User: The target is a lysozyme inhibitor of the LprI family, from Xanthomonadaceae. How does this antibody Fv sit on it?

Target: MEANNRDAAVLRPDYQACIAASGGVTPVMQDCIEAEAEFQAGRLASVYAKLLALLSAGNRAALESEQSAWMREKDAACAWNADEEGQGQRLEGNECALQMTASRADTLEKRLQSP

Starting design: VH: EVQLQQSGPELEKPGASVKISCMASGYTFTDYDMNWVKQSNGKSLEWIGNIYPGSGNTRYNQKFKDKATLTVDKSSSTAYMQLKSLTSEDSAVYYCARSPPFFGFLGPMDYWGQGTSVTVSS VL: DIVMTQSPATLSVTPGDRVSLSCRASQSVDDILHWYQQKSHESPRLLIKYASISDIPSRFSGSGSGSDFTLSINSVEPEDVGVYYCQNTYYSPSTFGSGTKLEIK

Computed backbone of the complex, before any changes:
Amino acid sequence: MEANNRDAAVLRPDYQACIAASGGVTPVMQDCIEAEAEFQAGRLASVYAKLLALLSAGNRAALESEQSAWMREKDAACAWNADEEGQGQRLEGNECALQMTASRADTLEKRLQSP
Amino acid sequence: EVQLQQSGPELEKPGASVKISCMASGYTFTDYDMNWVKQSNGKSLEWIGNIYPGSGNTRYNQKFKDKATLTVDKSSSTAYMQLKSLTSEDSAVYYCARSPPFFGFLGPMDYWGQGTSVTVSS
Amino acid sequence: DIVMTQSPATLSVTPGDRVSLSCRASQSVDDILHWYQQKSHESPRLLIKYASISDIPSRFSGSGSGSDFTLSINSVEPEDVGVYYCQNTYYSPSTFGSGTKLEIK
């Protein structure tokens, strides 16, 4: 499994402004990440639904399997150990999940534009 | 064939607790969310919450966070819901239902258990 | 919480009729709306996912996006008697409509 670092997803300017205003305070940064993650998850859900609607039954099943595999990939790649790791690792895990969600939405949007 | 087999009916007194089971077969238990849904008076459906057995992560409807506790046993492919401090308002049919997992939202509930009736005596 | 409003509450029809059941969300849920059928003494069954998708060609079709959704039955049969629910899974908590009961005259 390969991390996609070449096509970093575009996050909203509001997210970047939120992080800048946080002053590096971890709980505030977590709030910024959560808000952007909510937006990107909704975006992913919307483009996924549109793509499913365009696909044949067989290709829908393939996309559904692909999405399940992606979810497992994300959970594995973005895991942290709450028992042994601190706020920094939790922040990194949540940022990882945000980036992967936004990147997945970008990928599916490109597929929707070029079926 | 995907099947969700729930435990049998429960008759309880106010203040008691009950634990309902949902045994899954025919698919990889850890790959799908398990949802719980309350149906009151044979009509009203309310989403209680879900658990993703692959990670153990739970999400709860705020209305039920102090009422329900969701757990799984991966070795037996069984999901559980415990309801505590029962009142007559908890009398309902409770369903487990599988859905594909997505970060940040829920998938459609594509397979449902047969339901477990809980009756709390007055 | 998002309120899902279904209308009519009860629909009495003759076999062969084309019928439409309405579901309205209090805010946009985009296409992230699902339809279920529940027959008497049974658990709900998924009919339509993501507003319009069914894997098996059927008399049931779904349309709509945003806040207004429709389930259509192009020729009602006696086995279609039951209650039909819409569900949003776009927002947490997920919420269901109050249902439309379909009856045959």

Reply: The structures and binding outcomes here are all computer predictions, not measurements. Numbering is sequential along each chain, and residues without a VH or VL label belong to the target.

The Fv lies across a helical surface. In CDR-H3, VH P101, F102 and F103 supply nonpolar contacts, while CDR-L2 covers the target around A49 and L52. Salt bridges join VH D31 to R72, VL K49 to E64, and VL D55 to R60.

User: What happens with VH Y52K and VL Y50K?

Reply: VH Y52 grazes R72 and D75, and VL Y50 rests against Y48, A49 and L52. The mutant ranks far worse, so the parent sequence stays. No reliable pose emerges, but lysine may be costly to bury against the nonpolar patch around A49.

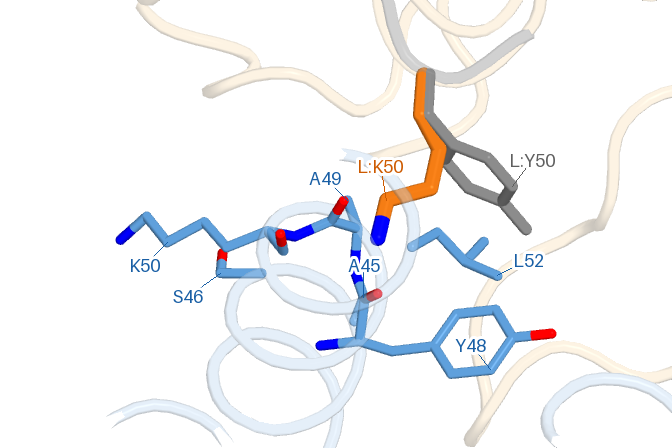
VL Y50K is overlaid on the parent's pose near target Y48, A49 and L52, with the old side chain gray, the new one orange and target residues blue. Only one of the repeated predictions is pictured each time, with dashes for its possible hydrogen bonds; the text follows the consensus of the predictions, so the two can differ.

User: And VH D31N with VH F102Y?

Reply: VH D31 pairs with R72, while VH F102 lies against Y48 and Q67. This pair ranks worse and is dropped. Its placement is uncertain; losing the charge opposite R72 could matter, though neither substitution is tested alone.

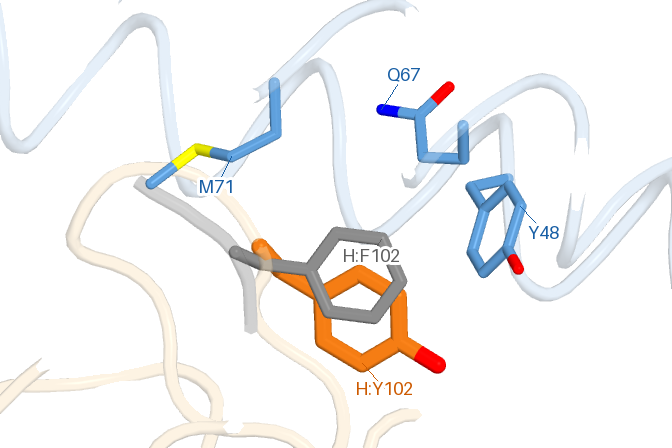
VH F102Y is shown beside target Y48, Q67 and M71.

User: What about VH F102W and VH F103W?

Reply: VH F102 meets Y48 and Q67, and VH F103 reaches A37, K74, A97 and T101. The ranking is about the same, and the parent sequence is retained. Both tryptophans keep those contacts, with VH W102 adding L44 and A45, and VH W103 adding W70. There seems to be room for larger rings, without a clear benefit.

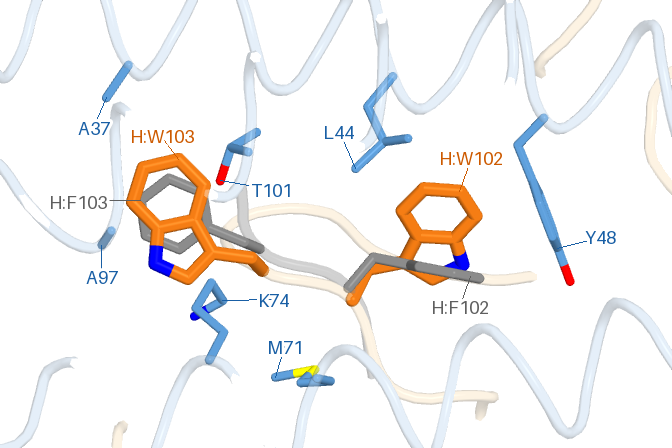
VH F102W and F103W appear among target L44, Y48, K74 and T101.

User: Suppose VH F102W comes with VL I53S?

Reply: Besides the ring against Y48 and Q67, this replaces an isoleucine touching L52, A53 and R60. The mutant ranks worse, lacks a dependable pose and is set aside. Since VH F102W is tolerated in the previous pairing, suspicion falls on serine, which offers little nonpolar surface.

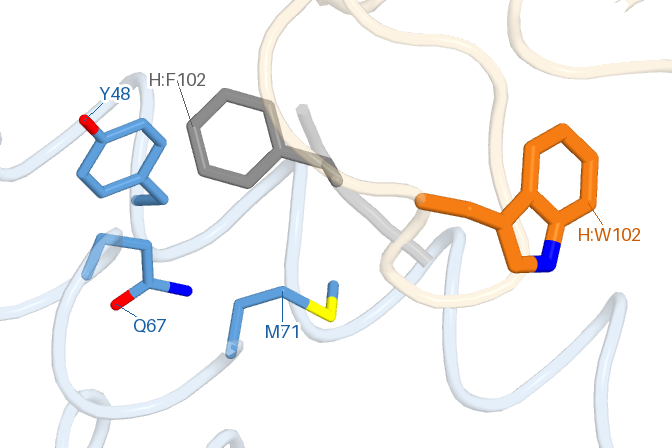
VH F102W is drawn with target Y48, Q67 and M71.

User: How do VH F105M and VL I32T fare?

Reply: VH F105 only brushes A41, and VL I32, in CDR-L1, sits on A45. They rank worse and are not kept. The geometry is unresolved, though a polar threonine may suit the methyl group of A45 poorly.

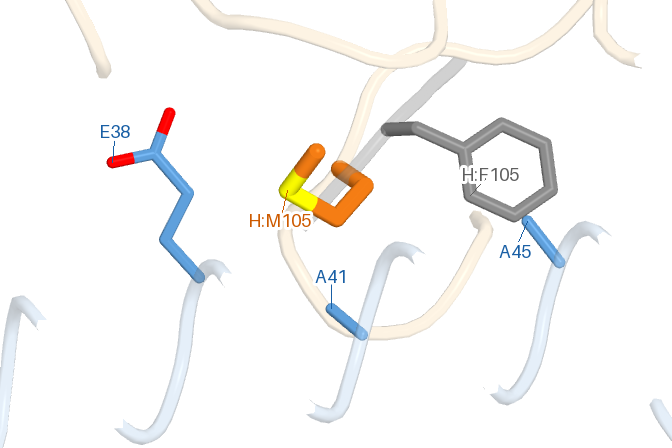
VH F105M is shown near target E38, A41 and A45.

User: What of VH F103L, VL I32L and VL Y50D together?

Reply: VH F103 contacts A37, K74, A97 and T101; VL I32 contacts A45; VL Y50 covers Y48, A49 and L52. The combination ranks far worse and is discarded, with no trustworthy pose. A charge again faces the nonpolar A49 patch, a plausible cost, but either leucine could contribute.

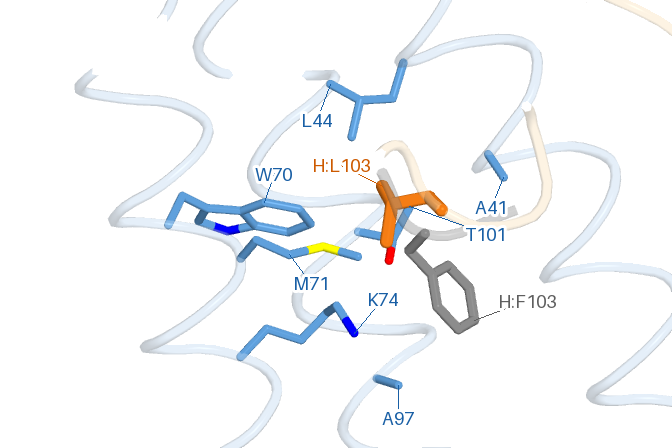
VH F103L appears with target W70, K74, A97 and T101.

User: And VH D31H plus VL Y90N?

Reply: VH D31 bridges to R72, and VL Y90, in CDR-L3, lies over G42. The mutant ranks worse, leaving the parent sequence in place. Its contacts cannot be assigned, but it plausibly gives up both a charge pair and nonpolar cover over the glycine.

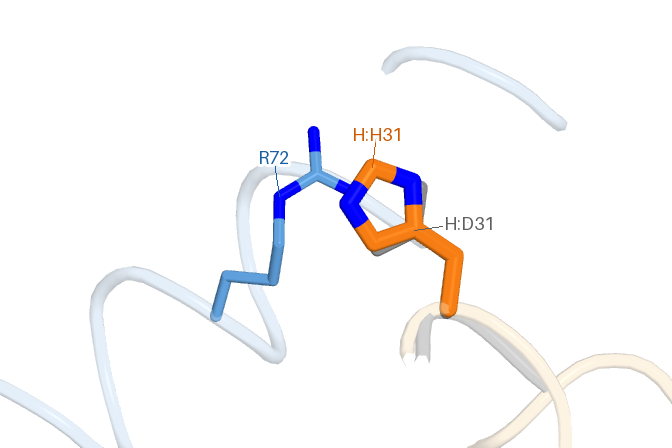
VH D31H is overlaid on the parent's pose beside target R72.

User: What do VL D30L and VL D31M do?

Reply: In CDR-L1, VL D30 hydrogen-bonds to S46, and VL D31 skims A49 and K50. The mutant ranks about level with the parent sequence, which stays. VL L30 now touches G42, and VL M31 leans on A49 and K50, so added packing may offset the lost hydrogen bond.

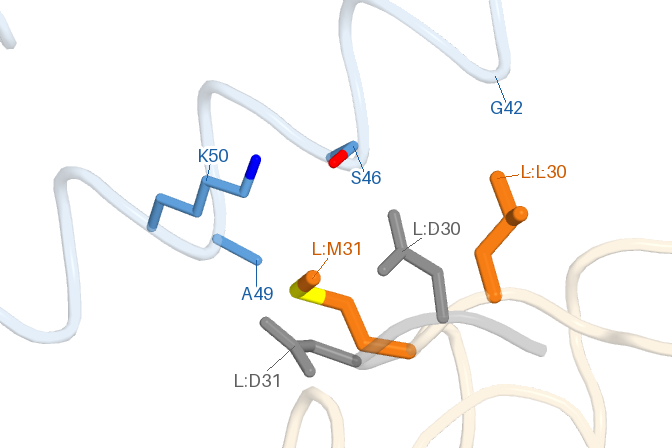
VL D30L and D31M are drawn with target G42, S46, A49 and K50.

User: How about VL I53D with VL S54A?

Reply: VL I53 nestles against L52, A53 and R60, while VL S54 just reaches R60. This mutant ranks far worse and is dropped. No pose is dependable, but together with the serine result, it suggests that VL position 53 needs nonpolar bulk, even with an arginine nearby.

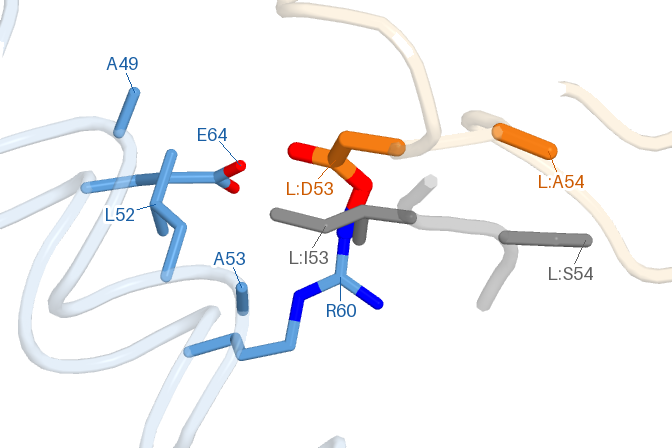
VL I53D and S54A appear near target L52, A53 and R60.

User: And VH F103V with VH G104W?

Reply: VH F103 sits among A37, K74, A97 and T101, and VH G104 lightly meets A41. The pair ranks worse and is not adopted. With the pose uncertain, one can only infer that valine fills too little space or that tryptophan crowds the loop.

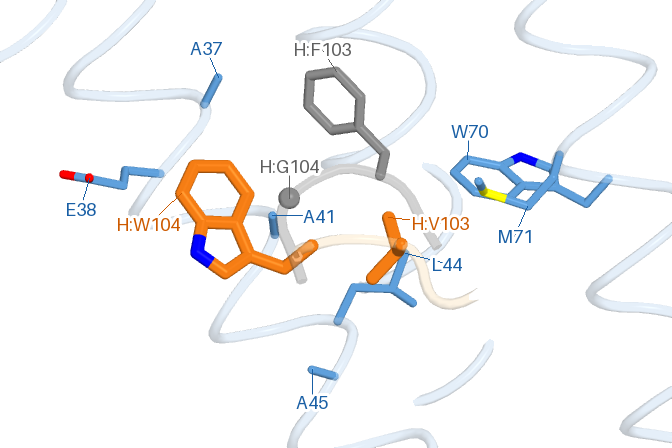
VH F103V and G104W are shown with target A37, A41, L44 and W70.

User: What happens with VL I32V and VL Y90L?

Reply: VL I32 rests on A45, and VL Y90 on G42. This mutant ranks better and becomes the parent sequence. The smaller side chains keep the same partners. Elsewhere, VH Y52 gains a hydrogen bond to D75 and VL D30 settles against S46, while VH D31 loses its salt bridge to R72. Trimming bulk while staying nonpolar may let the Fv seat differently.

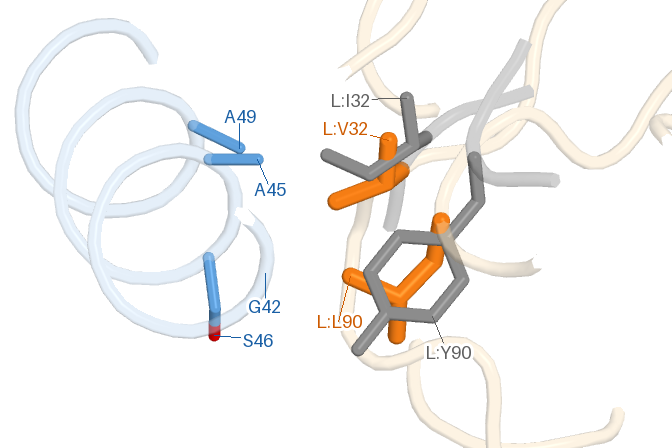
VL I32V and Y90L are drawn beside target G42, A45 and S46.

User: What about VH Y52H, VH G54S and VL Y50V?

Reply: In CDR-H2, VH Y52 hydrogen-bonds to D75 and VH G54 has no consistent partner; VL Y50 covers Y48, A49 and L52. The mutant ranks far better, and all three substitutions carry forward.

VH H52 and VH S54 both hydrogen-bond to D75, with the histidine also pressing against M71 and D75. VL V50 keeps A49, while VH F102 gains W70 and VH F103 gains L52. Paired donors probably suit the carboxylate, and valine shrinks VL position 50 without adding charge, but their contributions cannot be separated.

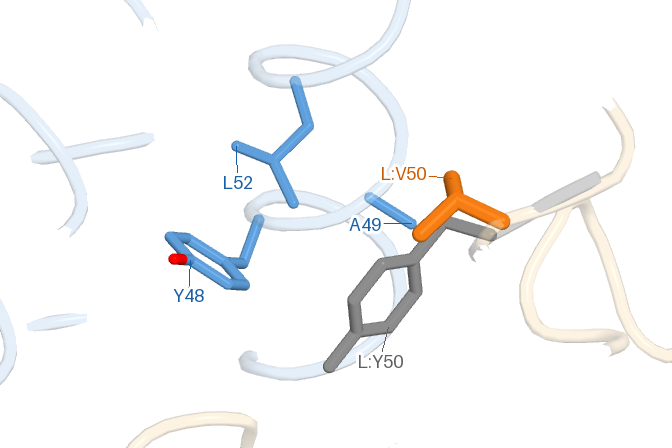
VL Y50V is shown with target Y48, A49 and L52.

User: How do VH F103L and VH G104M fare?

Reply: VH F103 now lies against Y48 and L52, and VH G104 skirts A41, L44 and A45. The result ranks far worse, so the parent sequence stands. VH L103 sits instead at K74 and T101, and VH M104 at A37 and E38. VL I53 gains A53, but VH H52 loses its packing and VH S54 its bond to D75. A rearranged CDR-H3 may be pulling CDR-H2 out of position.

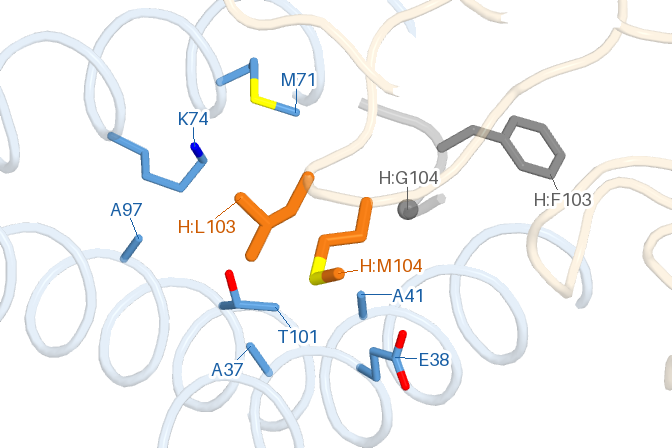
VH F103L and G104M appear near target A37, E38, K74 and T101, with the old binder overlaid on the new pose.

User: And VH P101R with VH G104V?

Reply: VH P101 touches M71, while VH G104 has only glancing contact with A41, L44 and A45. This pair ranks far worse and is discarded. VH R101 keeps M71 and forms a salt bridge with D75, VH V104 meets A41 and L44, and VL I53 gains A53. However, VH H52 loses its hold on M71 and D75. Arginine may displace the histidine, or valine may distort the loop.

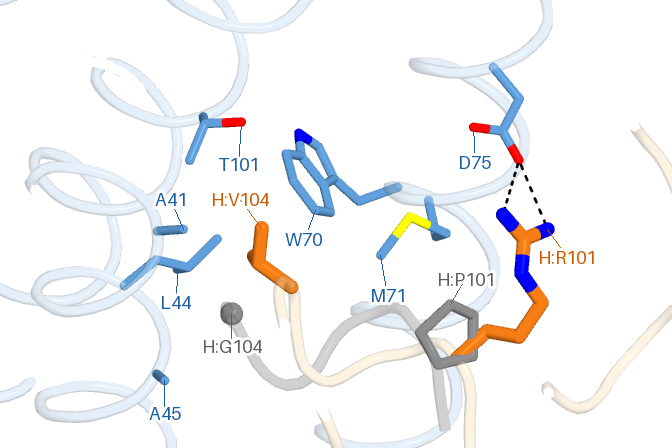
VH P101R and G104V are drawn with target A41, L44, M71 and D75.

User: What of VH D31W and VH P101M?

Reply: VH D31 scarcely reaches R72 in this parent, and VH P101 rests on M71. Ranking far worse, the mutant is not kept. VH W31 lies against R72 and VH M101 retains M71, while VH H52 loses its packing against D75. Extra bulk may disturb that site, though the contacts hardly explain so large a drop.

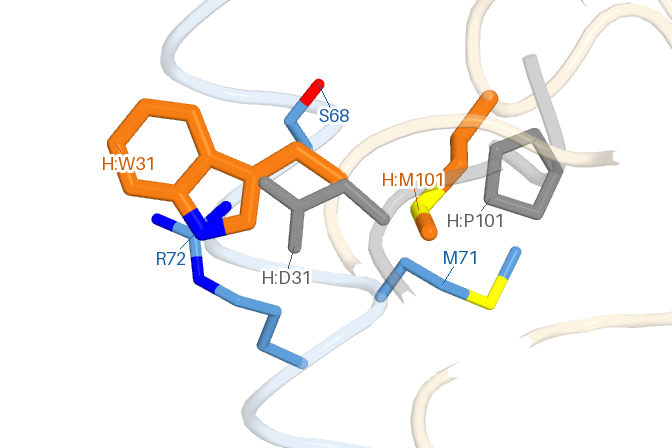
VH D31W and P101M are shown beside target S68, M71 and R72.

User: What do VH P101G and VH F102Y do?

Reply: VH P101 meets M71. VH F102 contacts Y48, Q67, S68, W70 and M71, with a backbone hydrogen bond to Q67. The mutant ranks better and replaces the parent sequence.

VH G101 only brushes M71, and VH Y102 keeps everything except W70. New packing joins VH S54 to D75, VH F103 to A45 and VH F105 to A41. It lapses between VH F103 and L52, VL D30 and S46, and VL V32 and A45. Glycine may let the loop resettle. Because VH F102Y ranks worse alongside VH D31N, tyrosine cannot be credited by itself.

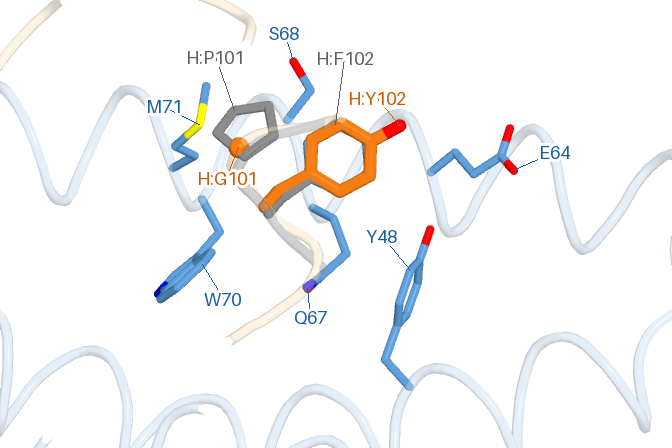
VH P101G and F102Y appear among target Y48, Q67, S68 and M71.

User: Which design ranks best overall?

Reply: That mutant does, carrying VH Y52H, G54S, P101G and F102Y with VL I32V, Y50V and Y90L. It ranks far better than the start, and its interface is predicted with confidence.

Final design: VH: EVQLQQSGPELEKPGASVKISCMASGYTFTDYDMNWVKQSNGKSLEWIGNIHPSSGNTRYNQKFKDKATLTVDKSSSTAYMQLKSLTSEDSAVYYCARSPGYFGFLGPMDYWGQGTSVTVSS VL: DIVMTQSPATLSVTPGDRVSLSCRASQSVDDVLHWYQQKSHESPRLLIKVASISDIPSRFSGSGSGSDFTLSINSVEPEDVGVYYCQNTLYSPSTFGSGTKLEIK

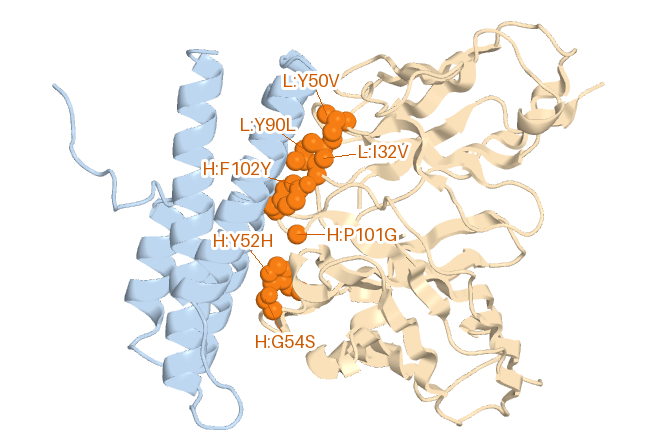
The whole final complex is shown with the target pale blue, the binder pale orange and side chains that differ from the start as orange spheres.

User: What does this target want from a binder?

Reply: The predictions favor an aromatic CDR-H3: VH Y102 against Y48, Q67, S68 and M71, VH F103 against A45 and Y48, and VH F105 on A41, with backbone hydrogen bonds to Q67 and A41. Beside it, they favor compact hydrogen-bond donors at VH 52 and 54, facing D75.

Modest nonpolar side chains suit the light chain's patches, with VL V50 on A49, VL I53 on L52 and R60, and VL L90 on G42 and S46. Polar links complete the modelled interface: VH D31 again bridges to R72, VL K49 pairs with E64, and VL D30 hydrogen-bonds to S46.

Because the substitutions come in groups, the cautions are inferences. The predictions disfavor charge at VL 50, polar replacements at VL 32, 53 or 90, and removing the acid at VH 31. They also argue for keeping a ring at VH 103, leaving VH 104 as glycine, and avoiding long side chains at VH 101 that could unsettle the contacts with D75.